# Shaping a minibinder against a bacteriophage minor capsid protein

A tyrosine on one of the target's strands, offering both an aromatic ring and a hydroxyl group, is the landmark of this site. Around it lie more strand residues and loops of mixed hydrophobic and polar character. The target is a bacteriophage minor capsid protein from the Terrabacteria group, possibly a single domain of it.

Target sequence: MIEQPLKNYIKNALDNDMYYTINYSSVNDNIVTVYSESGERPSSYKGVLVKPNYQVLIKSSNFEKAYNVADKIYNLLHQLQDIIMRVQLEDRELNFKVYSIEALHLPARLGVDEDKIMSYSINFQAYIKEIKHVQE

Starting binder, 78 residues: SALEELEDRTYDAFERFVGKHNLIPVFSVIERAQLSMRRARDRLSLRERQRLFRRHVRTIRRHIRAGLRANRRARAAQ

Computed backbone of the complex, before any changes:
């Protein structure tokens, strides 16, 4: 739903040398990935508030960097309000009003894998509504 | 329709206020009102829909006031 603009928002705000992806990770180090978490409600309810869930996963072999990036993402997104996010499709653009994003917990340290890569995870719930055209 | 435009503006204003004041539980109250009005479009007359809309507005305001009171109590306890 808003994975792509959410990932772009994070990337632009942090302006660092990490990789940023959605729903799939092609690398295992220095990457931030935004996953859609929920079984989605049907798209038939345009103009009605929806509450999608997202997971942001942070991986880095630099443990301090992993921690700092996770902390920055938490503070960036928790209680983010009143912003428009645009989803580009092949033949059109969808516009979502983001009324609030809530972090469901502080950054969770998942631990270090066999390649010595630290992972942090943060789950968010967004409160959004598709709008028919951009409001200014 | 004029009613639908009023609904959209009213719900947007409530949603922005609820987000700004961190009244997260009220989002579900607004969502239920929106769904109720969507179902009503095919079942109720215009007058009945206007009455139902006014009832939803009162309910949303009641929940907002309760949330703001709870926030004041939480701050006073710190």
């Amino acid at each position: 739903m808003i994975e792509q603009p959410l990932k772009n928002y994070i990337k632009n705000a942090l302006d660092n040398d990490m990789y940023y992806t959605i729903n799939y990770s092609s690398v295992n180090d220095n990457i931030v990935t935004v996953y859609s978490e929920s079984g989605e409600r049907p798209s038939s309810y345009k103009g009605v508030l929806v509450k999608p869930n997202y997971q942001v996963l942070i991986k880095s072999s630099n443990f301090e960097k992993a921690y700092n990036v996770a902390d920055k993402i938490y503070n960036l997104l928790h209680q983010l309000q009143d912003i428009i996010m645009r989803v580009q499709l092949e033949d059109r653009e969808l516009n979502f009003k983001v009324y609030s994003i809530e972090a469901l917990h502080l950054p969770a340290r998942l631990g270090v894998d066999e390649d010595k890569i630290m992972s942090y995870s943060i789950n968010f719930q967004a409160y959004i509504k598709e709008i028919k055209h951009v409001q200014e | 329709s004029a009613l639908e435009e009023l609904e959209d503006r009213t719900y947007d204003a409530f949603e922005r206020f609820v987000g700004k004041h961190n009244l997260i539980p009220v989002f579900s109250v607004i969502e239920r009102a929106q769904l109720s009005m969507r179902r009503a479009r095919d079942r109720l007359s215009l007058r009945e829909r206007q009455r139902l809309f006014r009832r939803h507005v009162r309910t949303i305001r009641r929940h907002i006031r309760a949330g703001l009171r709870a926030n004041r109590r939480a701050r006073a306890a710190q």

That tyrosine is the target's Y99. All structures and binding outcomes here are computed, not measured. Each variant applies its edits to the best design so far, beginning with the starting binder, which cannot be placed on the target with confidence.

## The binder's helices and the surface around target Y99

Is binding to the target lower or higher after R16D and G19I?

Prediction: Lower. These edits reverse a charge on helix 1 and put a branched side chain where glycine has none. Neither binder has a reliable pose, so contacts cannot explain the drop. The starting design stays.

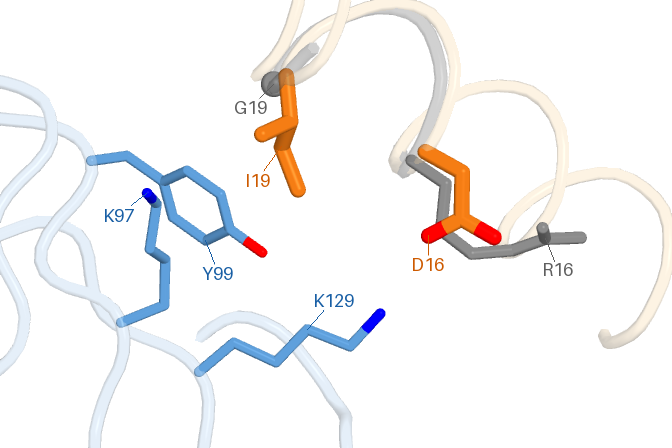
R16D and G19I near target K97, Y99 and K129, with the old binder laid onto the new pose, old side chains in gray, new ones in orange and target residues in blue. Here and below, any dashes link polar atoms that lie close in one sampled model; a bond that most other predictions lack is treated as absent in the text.

Were the binder to carry E15L, how would it fare?

Prediction: Likely far better than the start. The binder now takes a well-defined pose, with L15 on helix 1 resting against target L49 and Y99. Leucine probably suits this hydrophobic patch, where a charged glutamate would be costly to bury. E15L is carried forward.

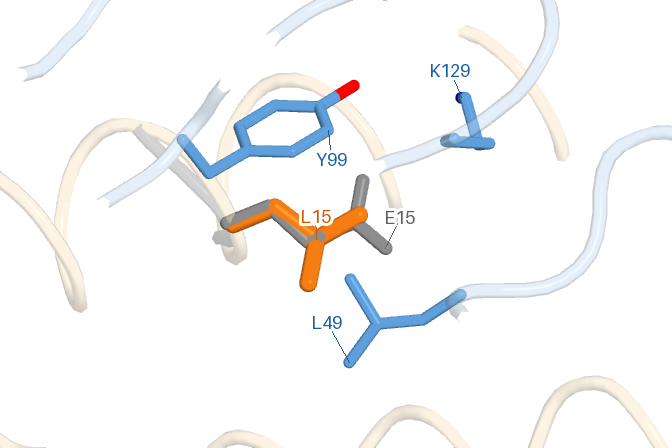
E15L beside target L49, Y99 and K129.

With L15Y and I24V, is binding tightened or loosened?

Prediction: Loosened, by the look of it. Binder Y15 still meets target L49 and Y99, while V24 on helix 2 keeps isoleucine's contact with target Y127 but loses E102. Binder R16 and R38 also stop packing against target K97 and V48, respectively. Either the bulkier ring or the shorter valine could be responsible, and neither is kept.

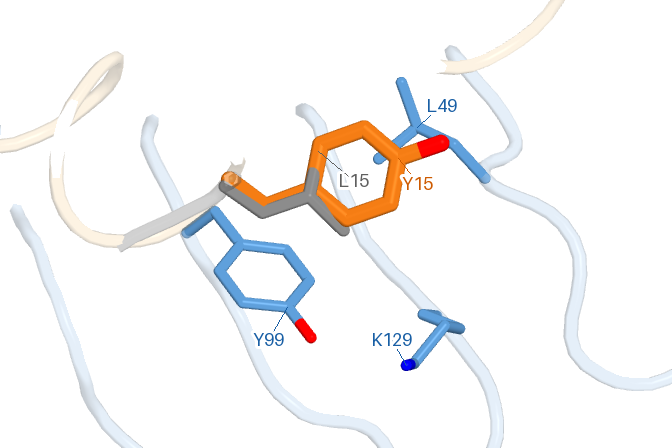
L15Y beside target L49, Y99 and K129.

Is binding lower or higher after F27N and R39K?

Prediction: Much lower, and the pose becomes uncertain. On helix 2, F27 nestles among target L49, Y99, S100 and Y127, whereas R39 only grazes target Y45. Trading the ring for a small polar amide is the likelier cause, though this pair cannot establish it. Both edits are dropped.

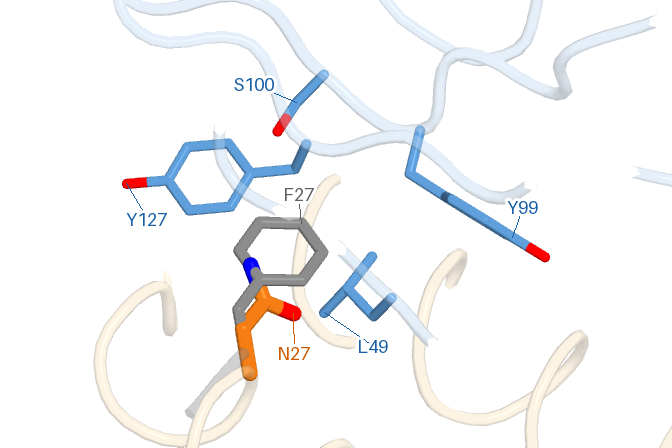
F27N among target L49, Y99, S100 and Y127.

How would a binder carrying R16D and S28D compare with the best design so far?

Prediction: Likely on par. Binder R16 forms a salt bridge with target D82 but sits near the like charge of K97; aspartate reverses that arrangement. On helix 2, D28 replaces serine's hydrogen bond to target K51 with a salt bridge. Binder D12 also gives up target K97 and Y99 for a salt bridge with K129. The exchanges may cancel, and neither edit is adopted.

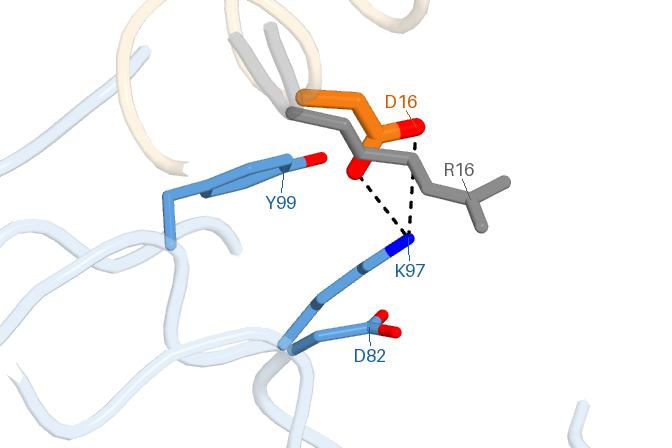
R16D near target D82, K97 and Y99.

Does I24Y tighten or loosen binding?

Prediction: Seemingly neither. Tyrosine lies against target E102 and Y127 just as isoleucine does, suggesting room for a ring but no reward for it. The binder keeps I24.

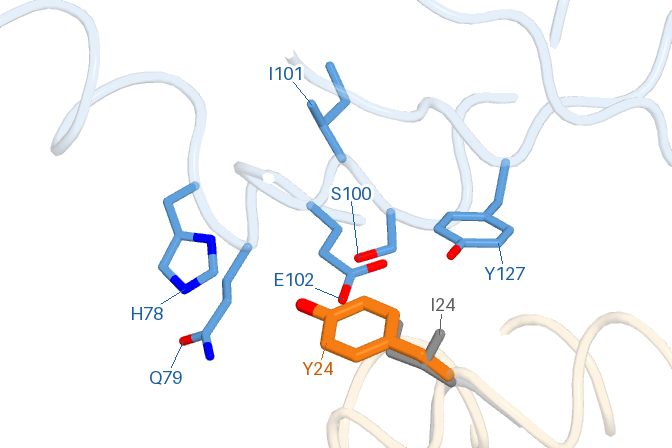
I24Y with target Q79, S100, E102 and Y127.

## The target's loops and neighbouring strands

Is binding lower or higher after Q34I?

Prediction: Neither; essentially the same. Q34, on the binder's helix 2, hydrogen-bonds to the backbone of target G47 and L49 and leans on V48. Isoleucine retains only the V48 contact, and binder R38 loses its own contact with that valine. Glutamine's hydrogen bonds may be worth little more than those it could make with water. The edit is set aside.

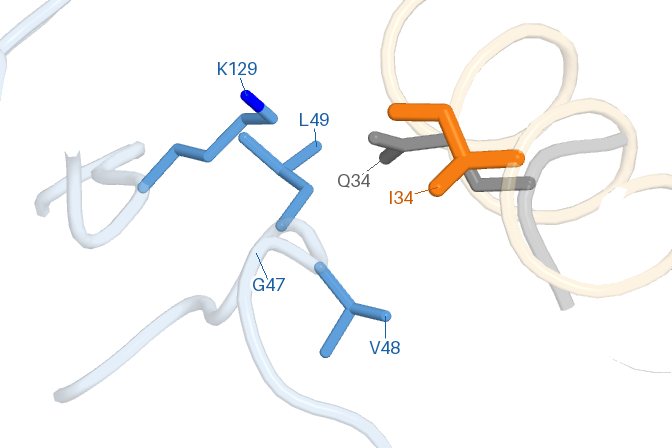
Q34I beside target G47, V48, L49 and K129.

Were the binder to carry G19H, how would it fare?

Prediction: Likely far worse, with no dependable pose. G19 on helix 1 just brushes target Q81, Y99 and S100. The helix probably passes too close to the target here to accommodate a histidine ring, so a sparse contact need not mean spare room. Glycine stays.

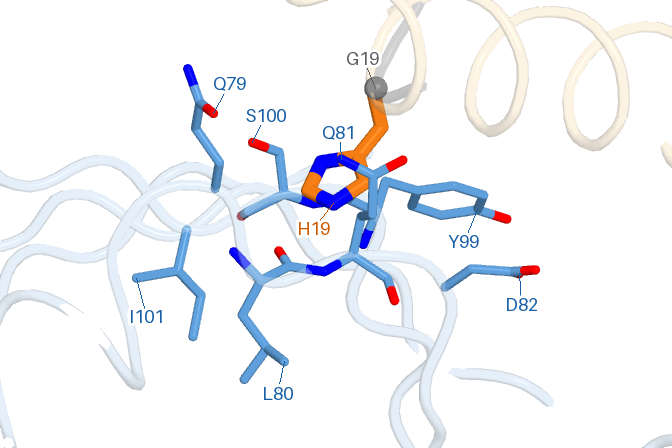
G19H near target Q81, Y99 and S100, with the variant laid onto the earlier design's pose.

With F27L, is binding tightened or loosened?

Prediction: Greatly loosened, it appears. Phenylalanine spans target L49, Y99, S100 and Y127, but with leucine the binder has no settled placement. Hydrophobicity alone seems insufficient without the ring's size and flat shape. F27 is retained.

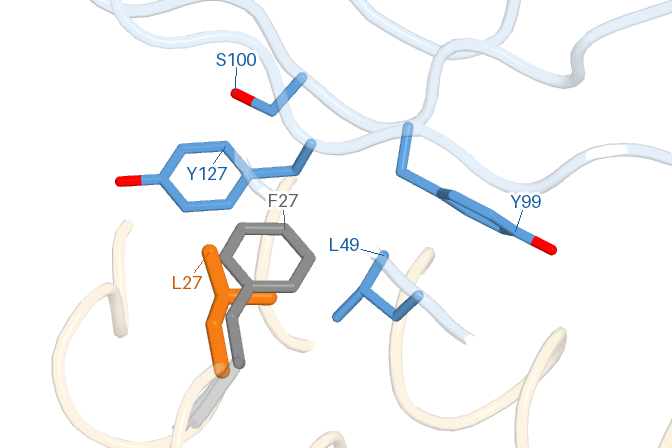
F27L among target L49, Y99, S100 and Y127.

Is binding lower or higher after Q34E and R38A?

Prediction: Higher. Binder E34 keeps the contact with target V48 and the bond to the L49 backbone, loses the bond to G47, and gains a salt bridge with K129. A turn along helix 2, A38 still touches target Y45 but gives up arginine's contacts with V48 and the K46 backbone. Binder R39 now settles against target Y45 too. The new charge pair is a plausible contributor, although the edits' effects cannot be separated. Both are carried forward.

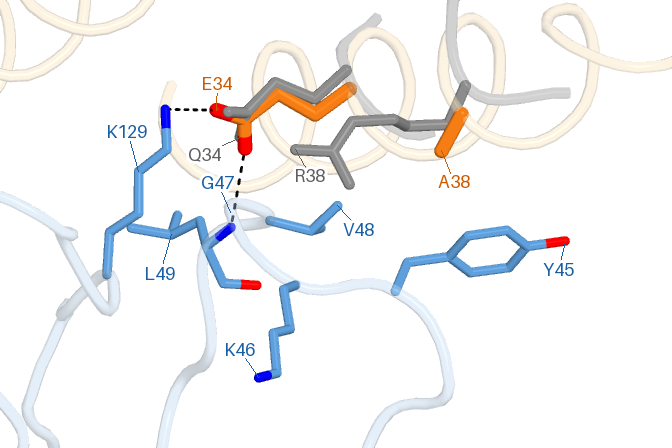
Q34E and R38A with target Y45, K46, V48, L49 and K129.

How would a binder with Y11S and E31Q fare against the best design so far?

Prediction: Likely better. On helix 1, Y11 hardly reaches target K129, whereas serine hydrogen-bonds to it. On helix 2, E31 rests on target L49 and forms a salt bridge with K51. Glutamine packs against both and hydrogen-bonds to K51 and the L49 backbone. An amide can donate as well as accept hydrogen bonds, which may suit this loop, but either edit could supply the gain. Both are kept.

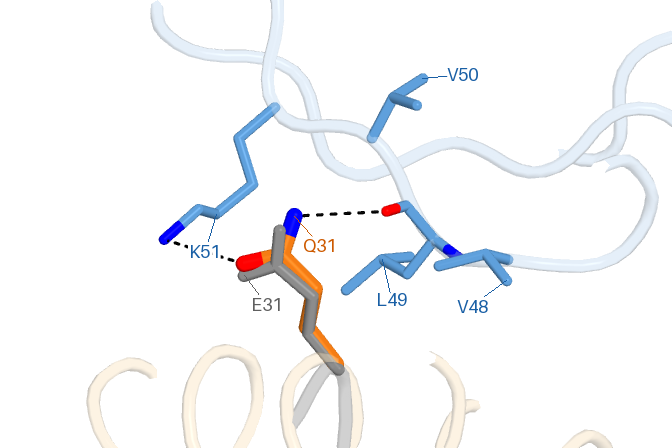
E31Q beside target V48, L49, V50 and K51.

With G19A and K20R, is binding tightened or loosened?

Prediction: Seemingly neither. In the best design so far, both of these helix 1 residues make backbone hydrogen bonds with target Q81. A19 preserves its bond and adds packing against Q81, while R20 loses its bond and only skims that residue. A methyl group apparently fits at position 19, but the pair is not adopted.

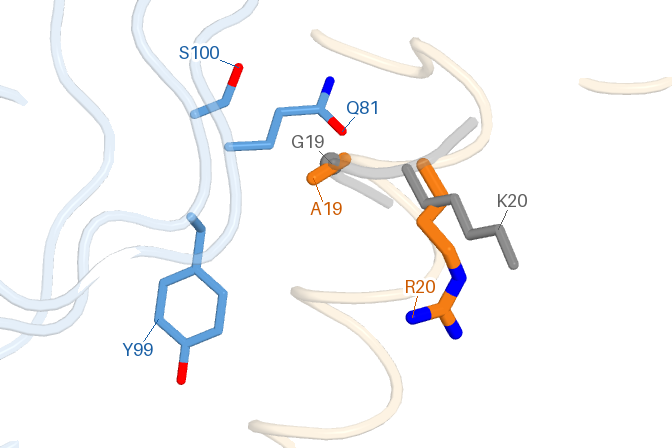
G19A and K20R near target Q81, Y99 and S100.

Is binding lower or higher after F27V?

Prediction: Much lower. Valine reaches target Y127 but leaves L49, Y99 and S100, which phenylalanine also covers. The hydrogen bonds from binder K20 to target Q81 and from binder Q31 to target K51 vanish too, suggesting that the ring helps seat both helices. F27 stays.

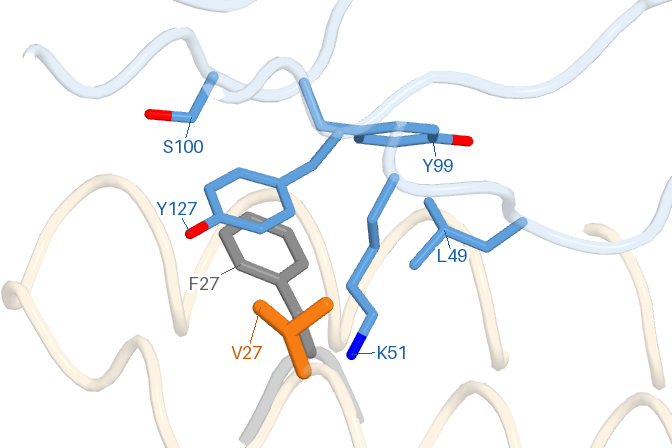
F27V with target L49, K51, Y99, S100 and Y127.

## Helix 2 along the target loop from Y45 to K51

Were the binder to carry K20S and E34Y, how would it fare?

Prediction: Likely far worse. Binder Y34 still touches target V48 but lacks glutamate's salt bridge with K129 and bond to the L49 backbone. S20 on helix 1 loses the backbone bond with target Q81, and binder Q31 loses its bond to target K51. A salt bridge gained between binder R16 and target D82 apparently cannot compensate. Lost polar contacts and tyrosine's bulk may both matter, and neither edit is kept.

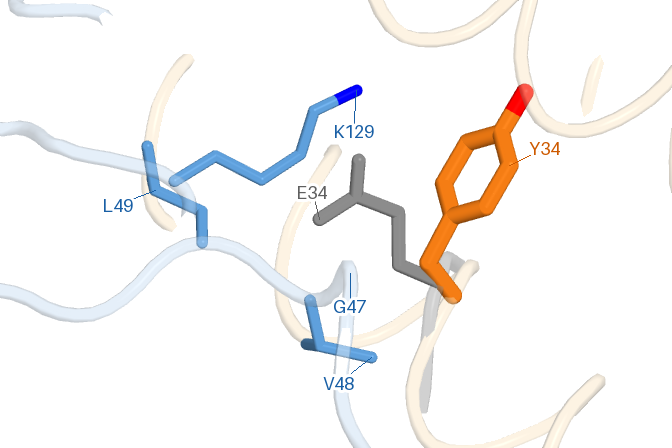
E34Y beside target G47, V48, L49 and K129.

Do I24K and Q31W tighten or loosen binding?

Prediction: They loosen it greatly, by the look of it. Binder K24 preserves the packing against target E102 and Y127 and adds a salt bridge with E102. Binder W31 keeps glutamine's contacts with target L49 but loses K51. The hydrogen bonds from binder S28 to target K51 and binder K20 to target Q81 also go. The large indole may fit the loop poorly, though lysine could share the blame. Both edits are dropped.

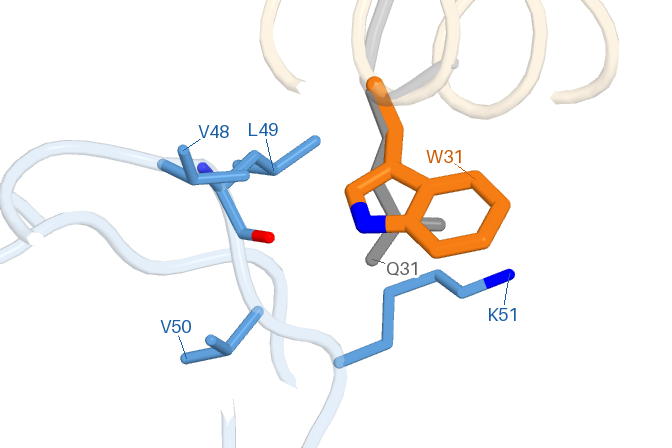
Q31W beside target V48, L49, V50 and K51.

Is binding lower or higher after S28D and D42T?

Prediction: Essentially the same. Binder D28 again turns a hydrogen bond with target K51 into a salt bridge, while binder Q31 loses its bond to that lysine, perhaps through competition. Position 42, farther along helix 2, makes no lasting target contact with either side chain. The best design so far is unchanged.

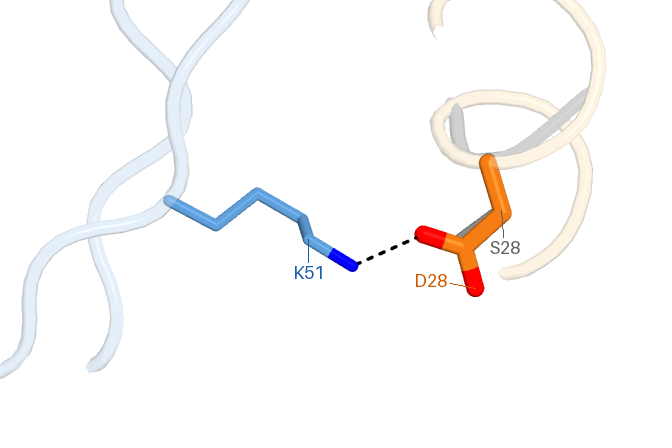
S28D beside target K51.

How would the binder fare with Q31F?

Prediction: Likely far worse. Phenylalanine lies against target V48 and L49 but forfeits glutamine's bond to the L49 backbone and its contacts with K51. Binder R16 gains a salt bridge with target D82, without rescuing the variant. A ring seems a poor substitute for a flexible polar side chain that engages the lysine. Q31 stays.

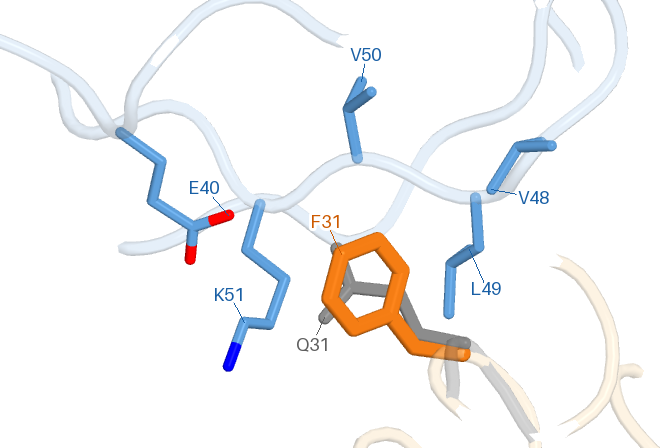
Q31F with target V48, L49, V50 and K51.

With E34G and L35F, is binding tightened or loosened?

Prediction: Much loosened, it seems. Binder G34 scarcely meets target V48 and loses glutamate's links to L49 and K129. Next door, L35 touches target V48, and phenylalanine reaches Y45 as well. The pose shifts, and binder A38 and R39 lose contact with target Y45. Glycine may destabilize the helix, or the new ring may displace its neighbours. Neither edit is kept.

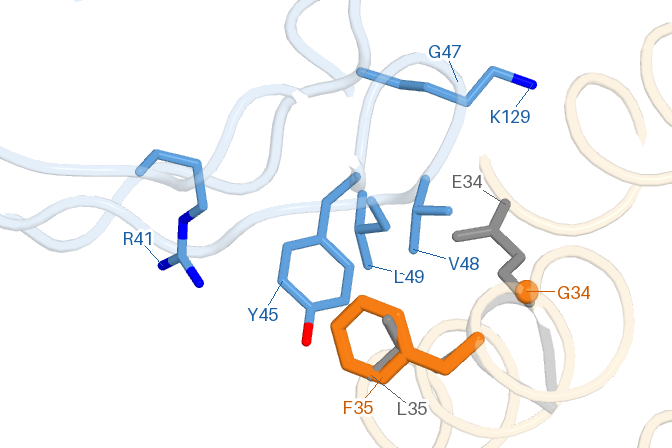
E34G and L35F with target Y45, V48, L49 and K129.

## The whole interface

The best design overall carries Y11S, E15L, E31Q, Q34E and R38A. It has a confidently modelled interface and is predicted to bind far better than the start.

Final sequence: SALEELEDRTSDAFLRFVGKHNLIPVFSVIQRAELSMARARDRLSLRERQRLFRRHVRTIRRHIRAGLRANRRARAAQ

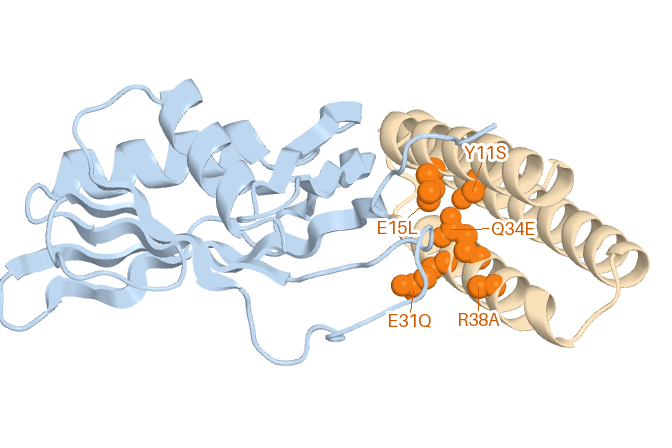
The final complex, with the target in pale blue, the binder in pale orange and side chains that differ from the start as orange spheres.

What does this target want from a binder?

The predictions favor a hydrophobic centre, with binder L15 and F27 covering target L49 and Y99, and F27 extending to S100 and Y127. Nearby, binder position 24 accepts isoleucine or tyrosine, while position 19 appears to need something as small as glycine or alanine.

Around that centre, they favor polar partners for the target's lysines and loop backbone: binder Q31 for target K51 and L49, and binder E34 and S11 for target K129, with binder A38 beside target Y45. These residues arrive in pairs, so their individual worth is uncertain. Aspartate at binder position 28 adds a salt bridge but no predicted gain in either combination tried.

On the binder, the predictions argue against glutamate at 15, bulk at 19, smaller replacements for F27 and aromatic rings at 31. Less certainly, because other edits accompany them, they also disfavor tyrosine at 15 and tyrosine or glycine at 34.